# Designing a minibinder against a bacterial DUF7694 domain-containing protein

The surface that the binder covers is a face of β-strands and the loops around it, on a bacterial DUF7694 domain-containing protein. The strands present nonpolar side chains, several histidines and some charged groups. The starting binder, a helical minibinder of 89 residues, lays its fourth helix across them. All the structures and binding outcomes here come from computation, and none has been measured.

Target sequence, possibly one domain of the full protein: MKPVYLGEVWPGCKAYRFGECTVLVERHRKIGWHMSISHPNRYPTWDEIRDARYELVPDDVTMAMLLPPRREYVNLHQNCFHLHEIKE

Starting binder: GLVLKKSKKILENSLKDAQGFPEDERRILIEVLERAKRAKSPKEAIRILGEAVRKYIDNFHVSSFLRVVAAKIFEIIALGPEYYERLRQ

Here is the predicted structure of the unmutated complex.
Amino acid sequence: MKPVYLGEVWPGCKAYRFGECTVLVERHRKIGWHMSISHPNRYPTWDEIRDARYELVPDDVTMAMLLPPRREYVNLHQNCFHLHEIKE
Amino acid sequence: GLVLKKSKKILENSLKDAQGFPEDERRILIEVLERAKRAKSPKEAIRILGEAVRKYIDNFHVSSFLRVVAAKIFEIIALGPEYYERLRQ
Repeated sequence: MKPVYLGEVWPGCKAYRFGECTVLVERHRKIGWHMSISHPNRYPTWDEIRDARYELVPDDVTMAMLLPPRREYVNLHQNCFHLHEIKE
Repeated sequence: GLVLKKSKKILENSLKDAQGFPEDERRILIEVLERAKRAKSPKEAIRILGEAVRKYIDNFHVSSFLRVVAAKIFEIIALGPEYYERLRQ
């Protein structure tokens, strides 16, 4: 599956259509790479997350998924998962 | 126009979603989203959201939430409101 480039949301933050999903990719000098993937009606599947990560973020970057902040359920993801670069 | 109206609807829905955050993050999100909702254009709303993402870059929950809001508005601009409506069905 090939991403379709939609443009820059702001300098350094690029948006893509990836199948039915929208993906943002940003490289920030302080925190490194960040990828958000969302779908309008549901959460993205694991396959969608994996495929987008390997298409849009270099293979040699270690990424971790942002976990919910507390044990309480909150709808902070808005049908979205976030991956962020980790050191080491 | 229609893009602005849909952008404000996205921001209204995001204010509802922000209620699920812990108090200190919730206050930040509400302030940013209300300011973005008062924007005169969708691009101005995105700039306000981007400024907040940079200000709160070390708070991954706040900045990630705001990135998603900006993405939804940006998608309307890039793909048009009619296309976005089909995806939401």

Each candidate adds a mutation to the running best, which is initially the starting binder, and is compared with it. Mutations are always in the binder.

## p.Phe74Arg

Q: Binder Phe74, in helix 4, rests against the target's Leu6, Gly7, Glu8, Val9 and Ala15. What happens with arginine in its place?

A: Computed binding goes down. Of that patch, the arginine touches only Val9, and binder Ile46 loses contact with target Trp10. A flexible, charged chain probably covers this largely nonpolar surface less well than a flat ring. The starting binder remains the running best.

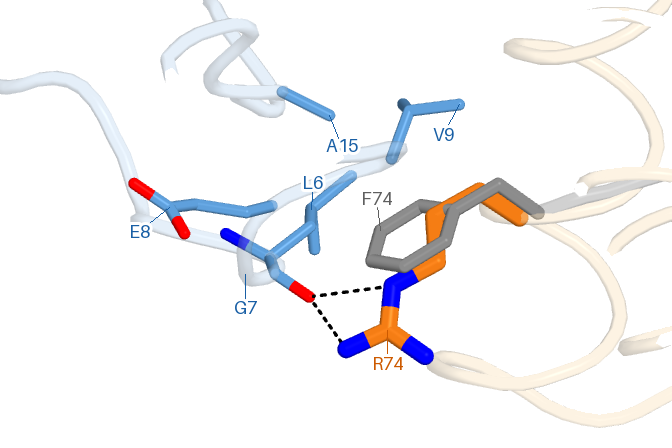
The binder's p.Phe74Arg beside target Leu6, Gly7, Glu8, Val9 and Ala15, with the old side chain gray, the new one orange and target residues blue. Dashes in these pictures mark polar contacts in a single prediction; the text goes by what most predictions agree on, which may be fewer bonds.

## p.Glu75Asn

Q: Next along helix 4, binder Glu75 forms a salt bridge with target Arg17 and a hydrogen bond with target Thr22. How does neutral asparagine compare?

A: Predicted binding is essentially unchanged. The salt bridge goes, but asparagine still hydrogen-bonds to Thr22 and lies against it, while binder Tyr84 and Arg88 reach target Pro40. Either the charge pair contributes little or these contacts compensate. The mutation is not kept.

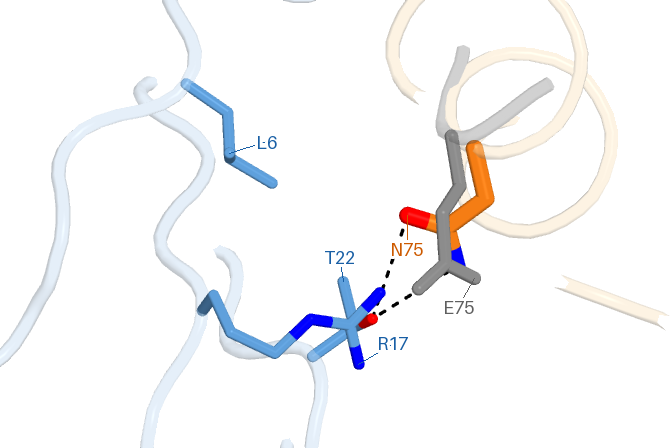
The binder's p.Glu75Asn with target Leu6, Arg17 and Thr22.

## p.Glu75Asp

Q: Aspartate has the charge of binder Glu75 on a shorter chain. What does it do in that spot beside target Arg17 and Thr22?

A: The modelled interface holds steady. Aspartate makes both the salt bridge and the hydrogen bond. With the asparagine result, this suggests that a polar group within reach of Thr22 is sufficient. Glu75 stays.

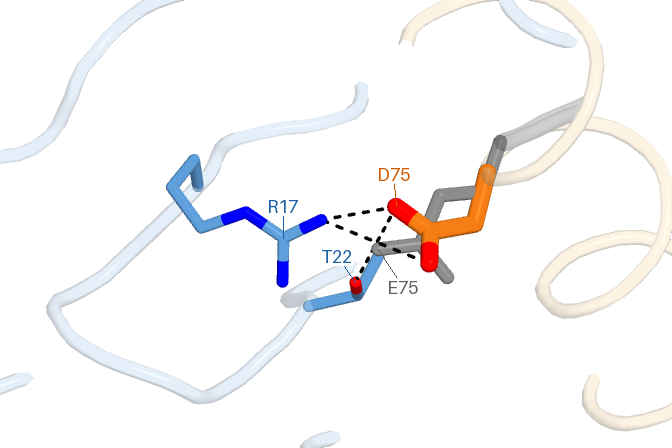
The binder's p.Glu75Asp with target Arg17 and Thr22.

## p.Phe21Leu

Q: Binder Phe21, in the loop after helix 1, touches target Leu76. What follows from exchanging its ring for leucine?

A: There is no clear predicted gain or loss. Leucine sits against target Tyr73 instead. Binder Asn13 now touches target Asn75, and binder Asp17 meets Tyr73 and hydrogen-bonds to the backbone of target Val74. The contacts seem to be traded about evenly, and the running best retains Phe21.

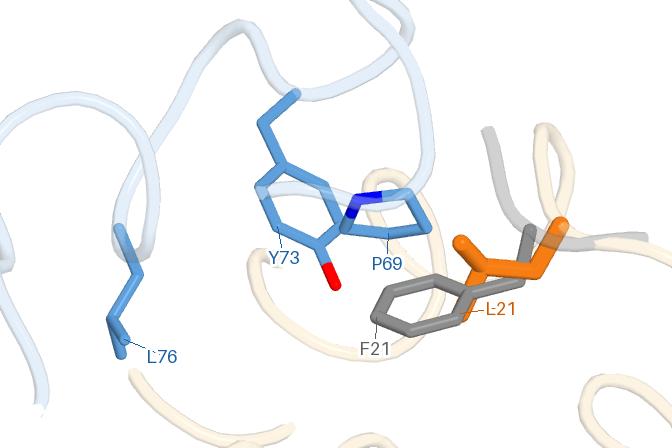
The binder's p.Phe21Leu with target Pro69, Tyr73 and Leu76.

## p.Ile46Thr

Q: In helix 3, binder Ile46 leans on target Val9 and Trp10. How does the smaller, more polar threonine fare?

A: Computed binding stays about level. Threonine lets go of Trp10 but still touches Val9 and hydrogen-bonds to its backbone, which may offset the lost nonpolar contact. Farther away, binder His61 parts from target Leu66 and Pro68. Ile46 is retained.

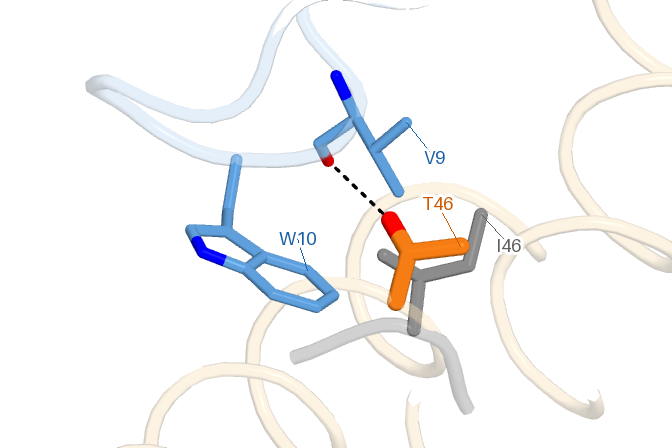
The binder's p.Ile46Thr with target Val9 and Trp10.

## p.Phe74Met

Q: Methionine is nonpolar, like binder Phe74, but has no ring. What is its effect on the target patch of Leu6 through Val9 and Ala15?

A: Predicted binding is weaker. Within the patch, methionine reaches only Gly7 and Val9, although binder Ala78 picks up Leu6. Since arginine also covers less of this surface, the ring's breadth probably matters as well as its nonpolar character. Phe74 stays.

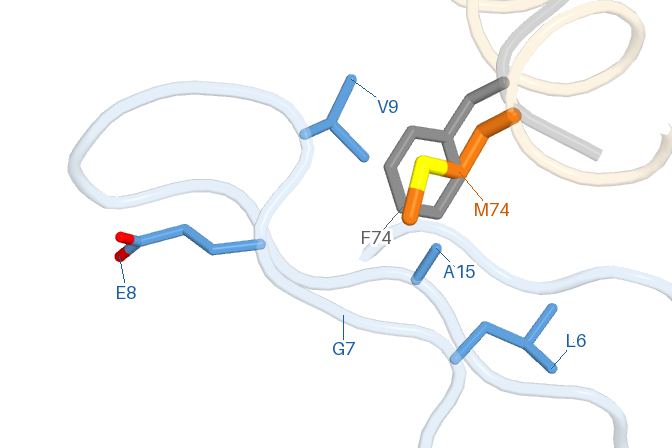
The binder's p.Phe74Met with target Leu6, Gly7, Glu8, Val9 and Ala15.

## p.Ile57Arg

Q: Binder Ile57, in the loop before helix 4, nestles against target His28 and Ile31. What does arginine do here?

A: The modelled interface deteriorates. Arginine keeps Ile31 but loses His28, and it brings a positive charge close to target Lys30. The neighboring binder Asp58 also loses its salt bridge to that lysine. Repulsion and the broken charge pair are likely causes, and the candidate is set aside.

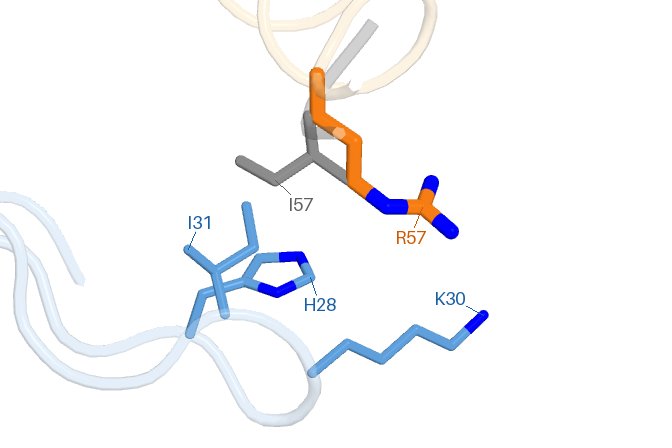
The binder's p.Ile57Arg with target His28, Lys30 and Ile31.

## p.Ser64Asn

Q: From helix 4, binder Ser64 hydrogen-bonds to target His34 and touches target His82. What changes when it becomes asparagine?

A: Computed binding goes up. Asparagine preserves both contacts and adds a hydrogen bond to target His84. Its amide extends farther than a serine hydroxyl and offers separate donor and acceptor groups, which plausibly suits clustered histidines. Elsewhere, target Arg70 gains a salt bridge with binder Glu25 and a hydrogen bond with binder His61, and these may contribute. This candidate becomes the running best.

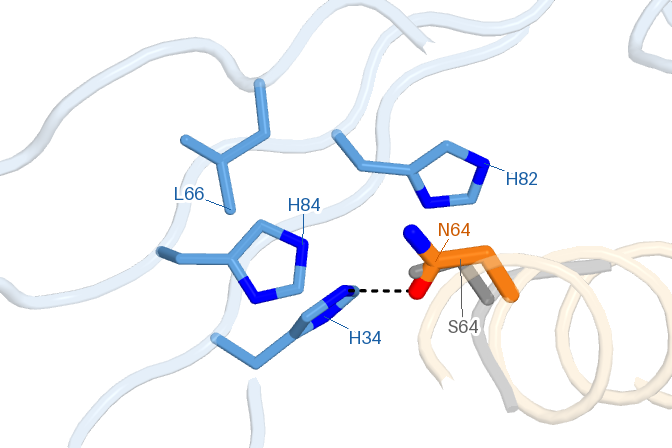
The binder's p.Ser64Asn with target His34, Leu66, His82 and His84.

## p.Glu25Asp

Q: With Asn64 in place, binder Glu25 in helix 2 pairs with target Arg70. What comes of shortening it to aspartate?

A: Predicted binding hardly moves. Aspartate hydrogen-bonds to target Tyr73 instead, and binder His61 also loses Arg70. The Arg70 contacts may be worth little, or the new bond may replace them. The running best keeps Glu25.

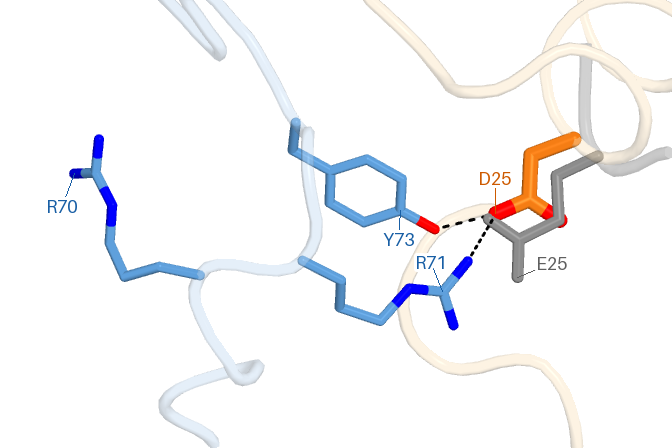
The binder's p.Glu25Asp with target Arg70, Arg71 and Tyr73.

## p.Phe60Trp

Q: In the running best, binder Phe60 at the start of helix 4 only grazes target His84. How does the larger tryptophan compare?

A: The modelled interface is about as good as before. Tryptophan settles against target Leu66, so there appears to be room for it, but the contact brings no evident benefit. Phe60 is retained.

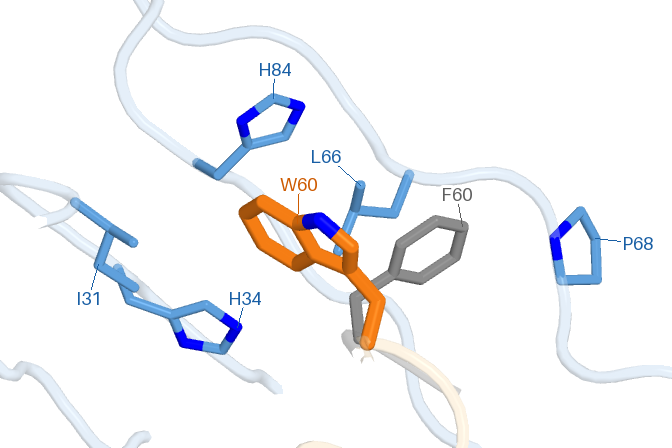
The binder's p.Phe60Trp with target Ile31, His34, Leu66, Pro68 and His84.

## p.Ala70Gly

Q: The methyl group of binder Ala70, in helix 4, meets target Trp10. What happens when glycine removes it?

A: Computed binding is much the same. Glycine merely brushes target Val9 and Trp10, while binder Asp17 gains contact with target Asn75. The methyl seems a minor part of the interface, though glycine generally makes helices less stable. Ala70 stays.

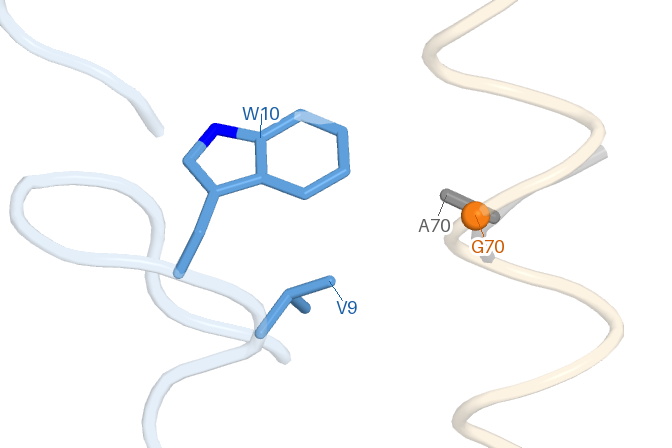
The binder's p.Ala70Gly with target Val9 and Trp10.

## p.Glu25Met

Q: Binder Glu25 still forms its salt bridge with target Arg70. What is the result of substituting uncharged methionine?

A: Predicted binding is effectively unchanged. Methionine finds no lasting partner on the target, and binder His61 again loses Arg70. Both replacements of Glu25 give up this bridge without a clear cost, so it is probably dispensable. The running best is unaltered.

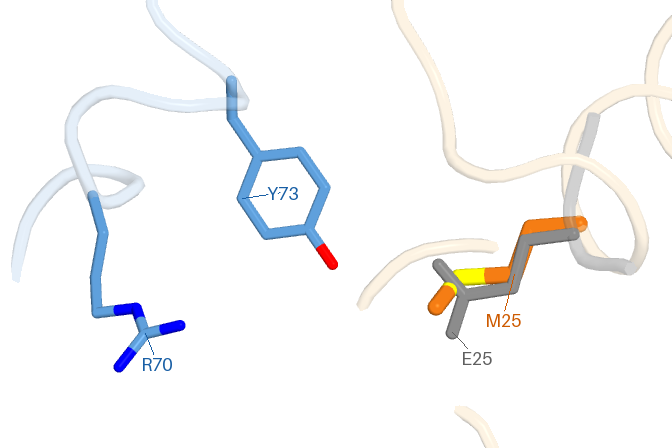
The binder's p.Glu25Met with target Arg70 and Tyr73.

## p.Leu49Val

Q: Binder Leu49, in helix 3, makes only glancing contact with target Trp10. How does the shorter valine do?

A: Neither a predicted gain nor a loss emerges. Valine has no consistent contact with the target. Elsewhere, binder Phe65 shifts from target Gln78 to His77, and binder Arg67 loses a hydrogen bond to target His34. Position 49 probably contributes little directly, and leucine remains.

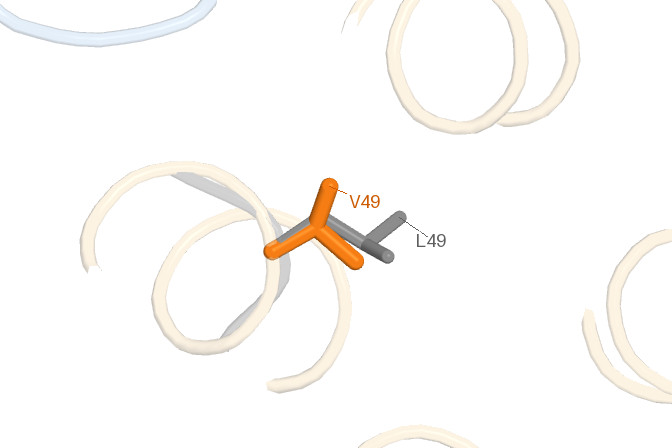
The binder's p.Leu49Val, with no target residue near enough to be drawn.

## p.Phe21Leu with Asn64 present

Q: In the running best, binder Phe21 lies against target Tyr73 and Val74. What does leucine do in this setting?

A: Predicted binding is stronger. Leucine touches target Arg70 and Tyr73. Binder Asp17 gains hydrogen bonds to the backbone of target Val74 and Asn75, and binder Asn13 reaches Asn75, while binder Phe65 and Val68 release target Gln78.

The smaller side chain may let helix 1 approach this target loop more closely. Similar contacts appear in the Ser64 background without a predicted gain, however, so the benefit seems to depend on context in a way the contacts do not fully explain. The running best now carries Leu21 and Asn64.

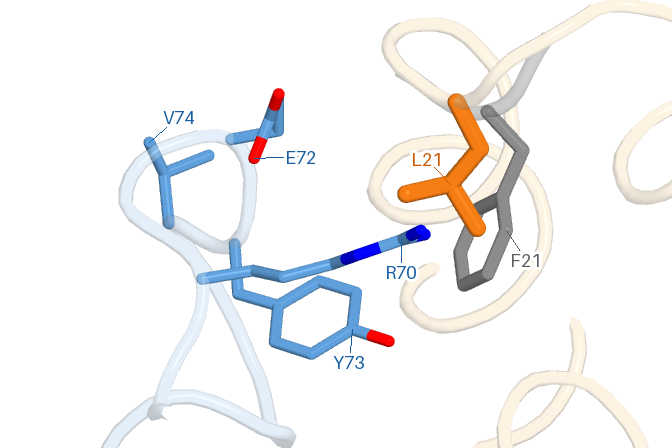
The binder's p.Phe21Leu with target Arg70, Glu72, Tyr73 and Val74.

## p.Asp17Lys

Q: Binder Asp17, in helix 1, now touches target Tyr73 and Asn75. It hydrogen-bonds to the target backbone from Val74 through His77 and to the side chains of Asn75 and His77. What does lysine bring?

A: The result is a predicted loss. Lysine only lies against target Gln78, with none of those hydrogen bonds, and binder Asn13, Leu21 and Glu25 lose contacts too. A compact carboxylate can accept hydrogen bonds from a loop's backbone NH groups, which a long, positive donor cannot do. That is the likely explanation, and Asp17 stays.

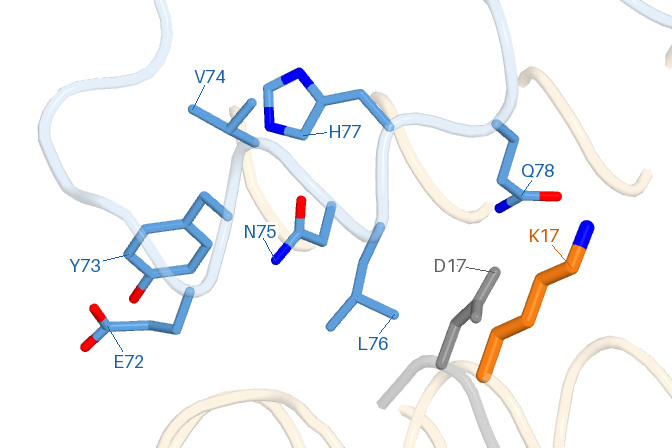
The binder's p.Asp17Lys with the target stretch from Glu72 through Gln78.

## p.Arg54Glu

Q: Binder Arg54, in helix 3, just skims target Trp10. What follows when glutamate reverses its charge?

A: Computed binding shows no real change. Glutamate forms a hydrogen bond with target His28 and a salt bridge with target Arg29. Such pairs compete with water at a protein's surface, which may be why they add little. The mutation is not carried forward.

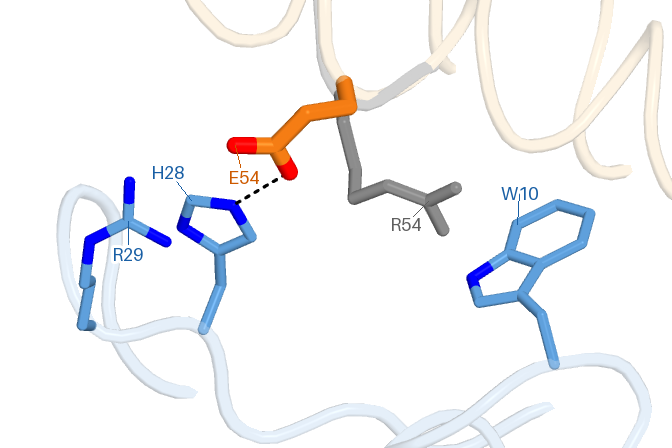
The binder's p.Arg54Glu with target Trp10, His28 and Arg29.

## p.Arg88Gln

Q: In helix 5, binder Arg88 hydrogen-bonds to the backbone of target Pro40. How does glutamine compare?

A: The modelled interface neither improves nor deteriorates. Glutamine loses the bond and scarcely reaches Pro40, suggesting that this link near the binder's end carries little weight. Arg88 remains.

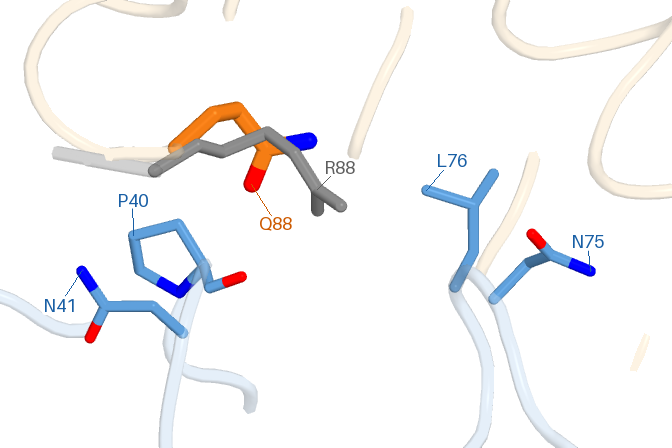
The binder's p.Arg88Gln with target Pro40, Asn41, Asn75 and Leu76.

## p.Gln89Asn

Q: Binder Gln89, at the C-terminus, has no persistent contact with the target. What is the effect of shortening it to asparagine?

A: Predicted binding is about the same. Asparagine also stays clear of the target, so the swap presumably leaves the interface as it is. Gln89 is kept.

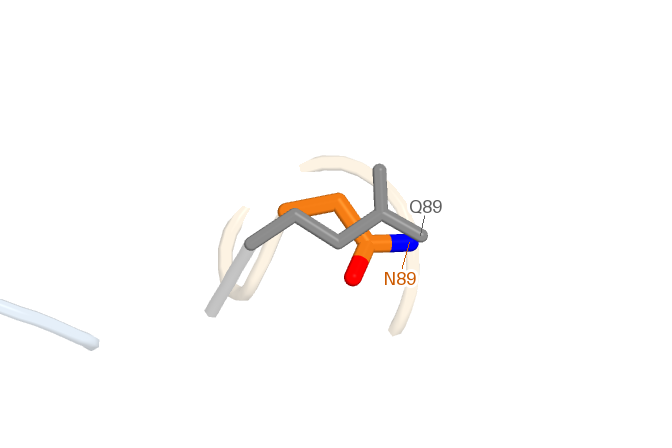
The binder's p.Gln89Asn, with no target residue close enough to appear.

## The resulting design

The overall best carries p.Ser64Asn and p.Phe21Leu. Its predicted binding is far stronger than that of the starting binder, and its interface is modelled with confidence.

Final binder: GLVLKKSKKILENSLKDAQGLPEDERRILIEVLERAKRAKSPKEAIRILGEAVRKYIDNFHVSNFLRVVAAKIFEIIALGPEYYERLRQ

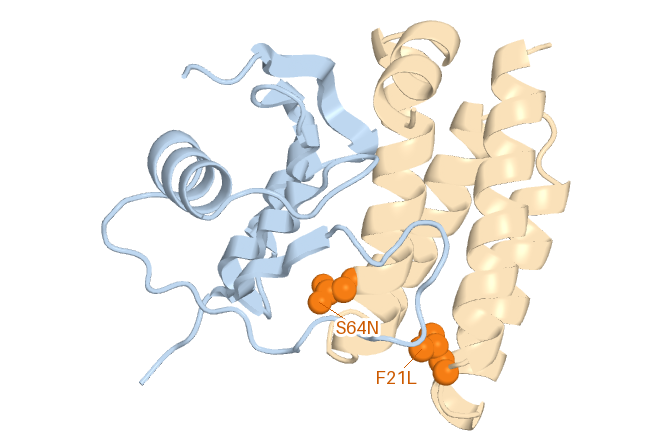
The whole final complex, with the target pale blue, the binder pale orange and side chains that differ from the start as orange spheres.

## What this target wants from a binder

On the strands, the predictions favor a broad aromatic ring at binder position 74, covering target Leu6 through Val9 and Ala15. At binder position 64, they favor asparagine over serine, with an amide that links target His34 and His84.

On the loops, they favor aspartate at binder position 17, hydrogen-bonding to target Val74 through His77. Leucine at binder position 21 is preferred beside target Tyr73, though only once Asn64 is present. A nonpolar side chain such as isoleucine suits binder position 57, against target His28 and Ile31.

Binder positions 25, 46, 49, 54, 60, 70, 75, 88 and 89 tolerate the substitutions tried, and gaining or losing a salt bridge among them makes little predicted difference. The changes to avoid, by these predictions, are a flexible chain in place of the ring at binder position 74, a positive charge at 57 next to target Lys30, and lysine in place of the aspartate at 17.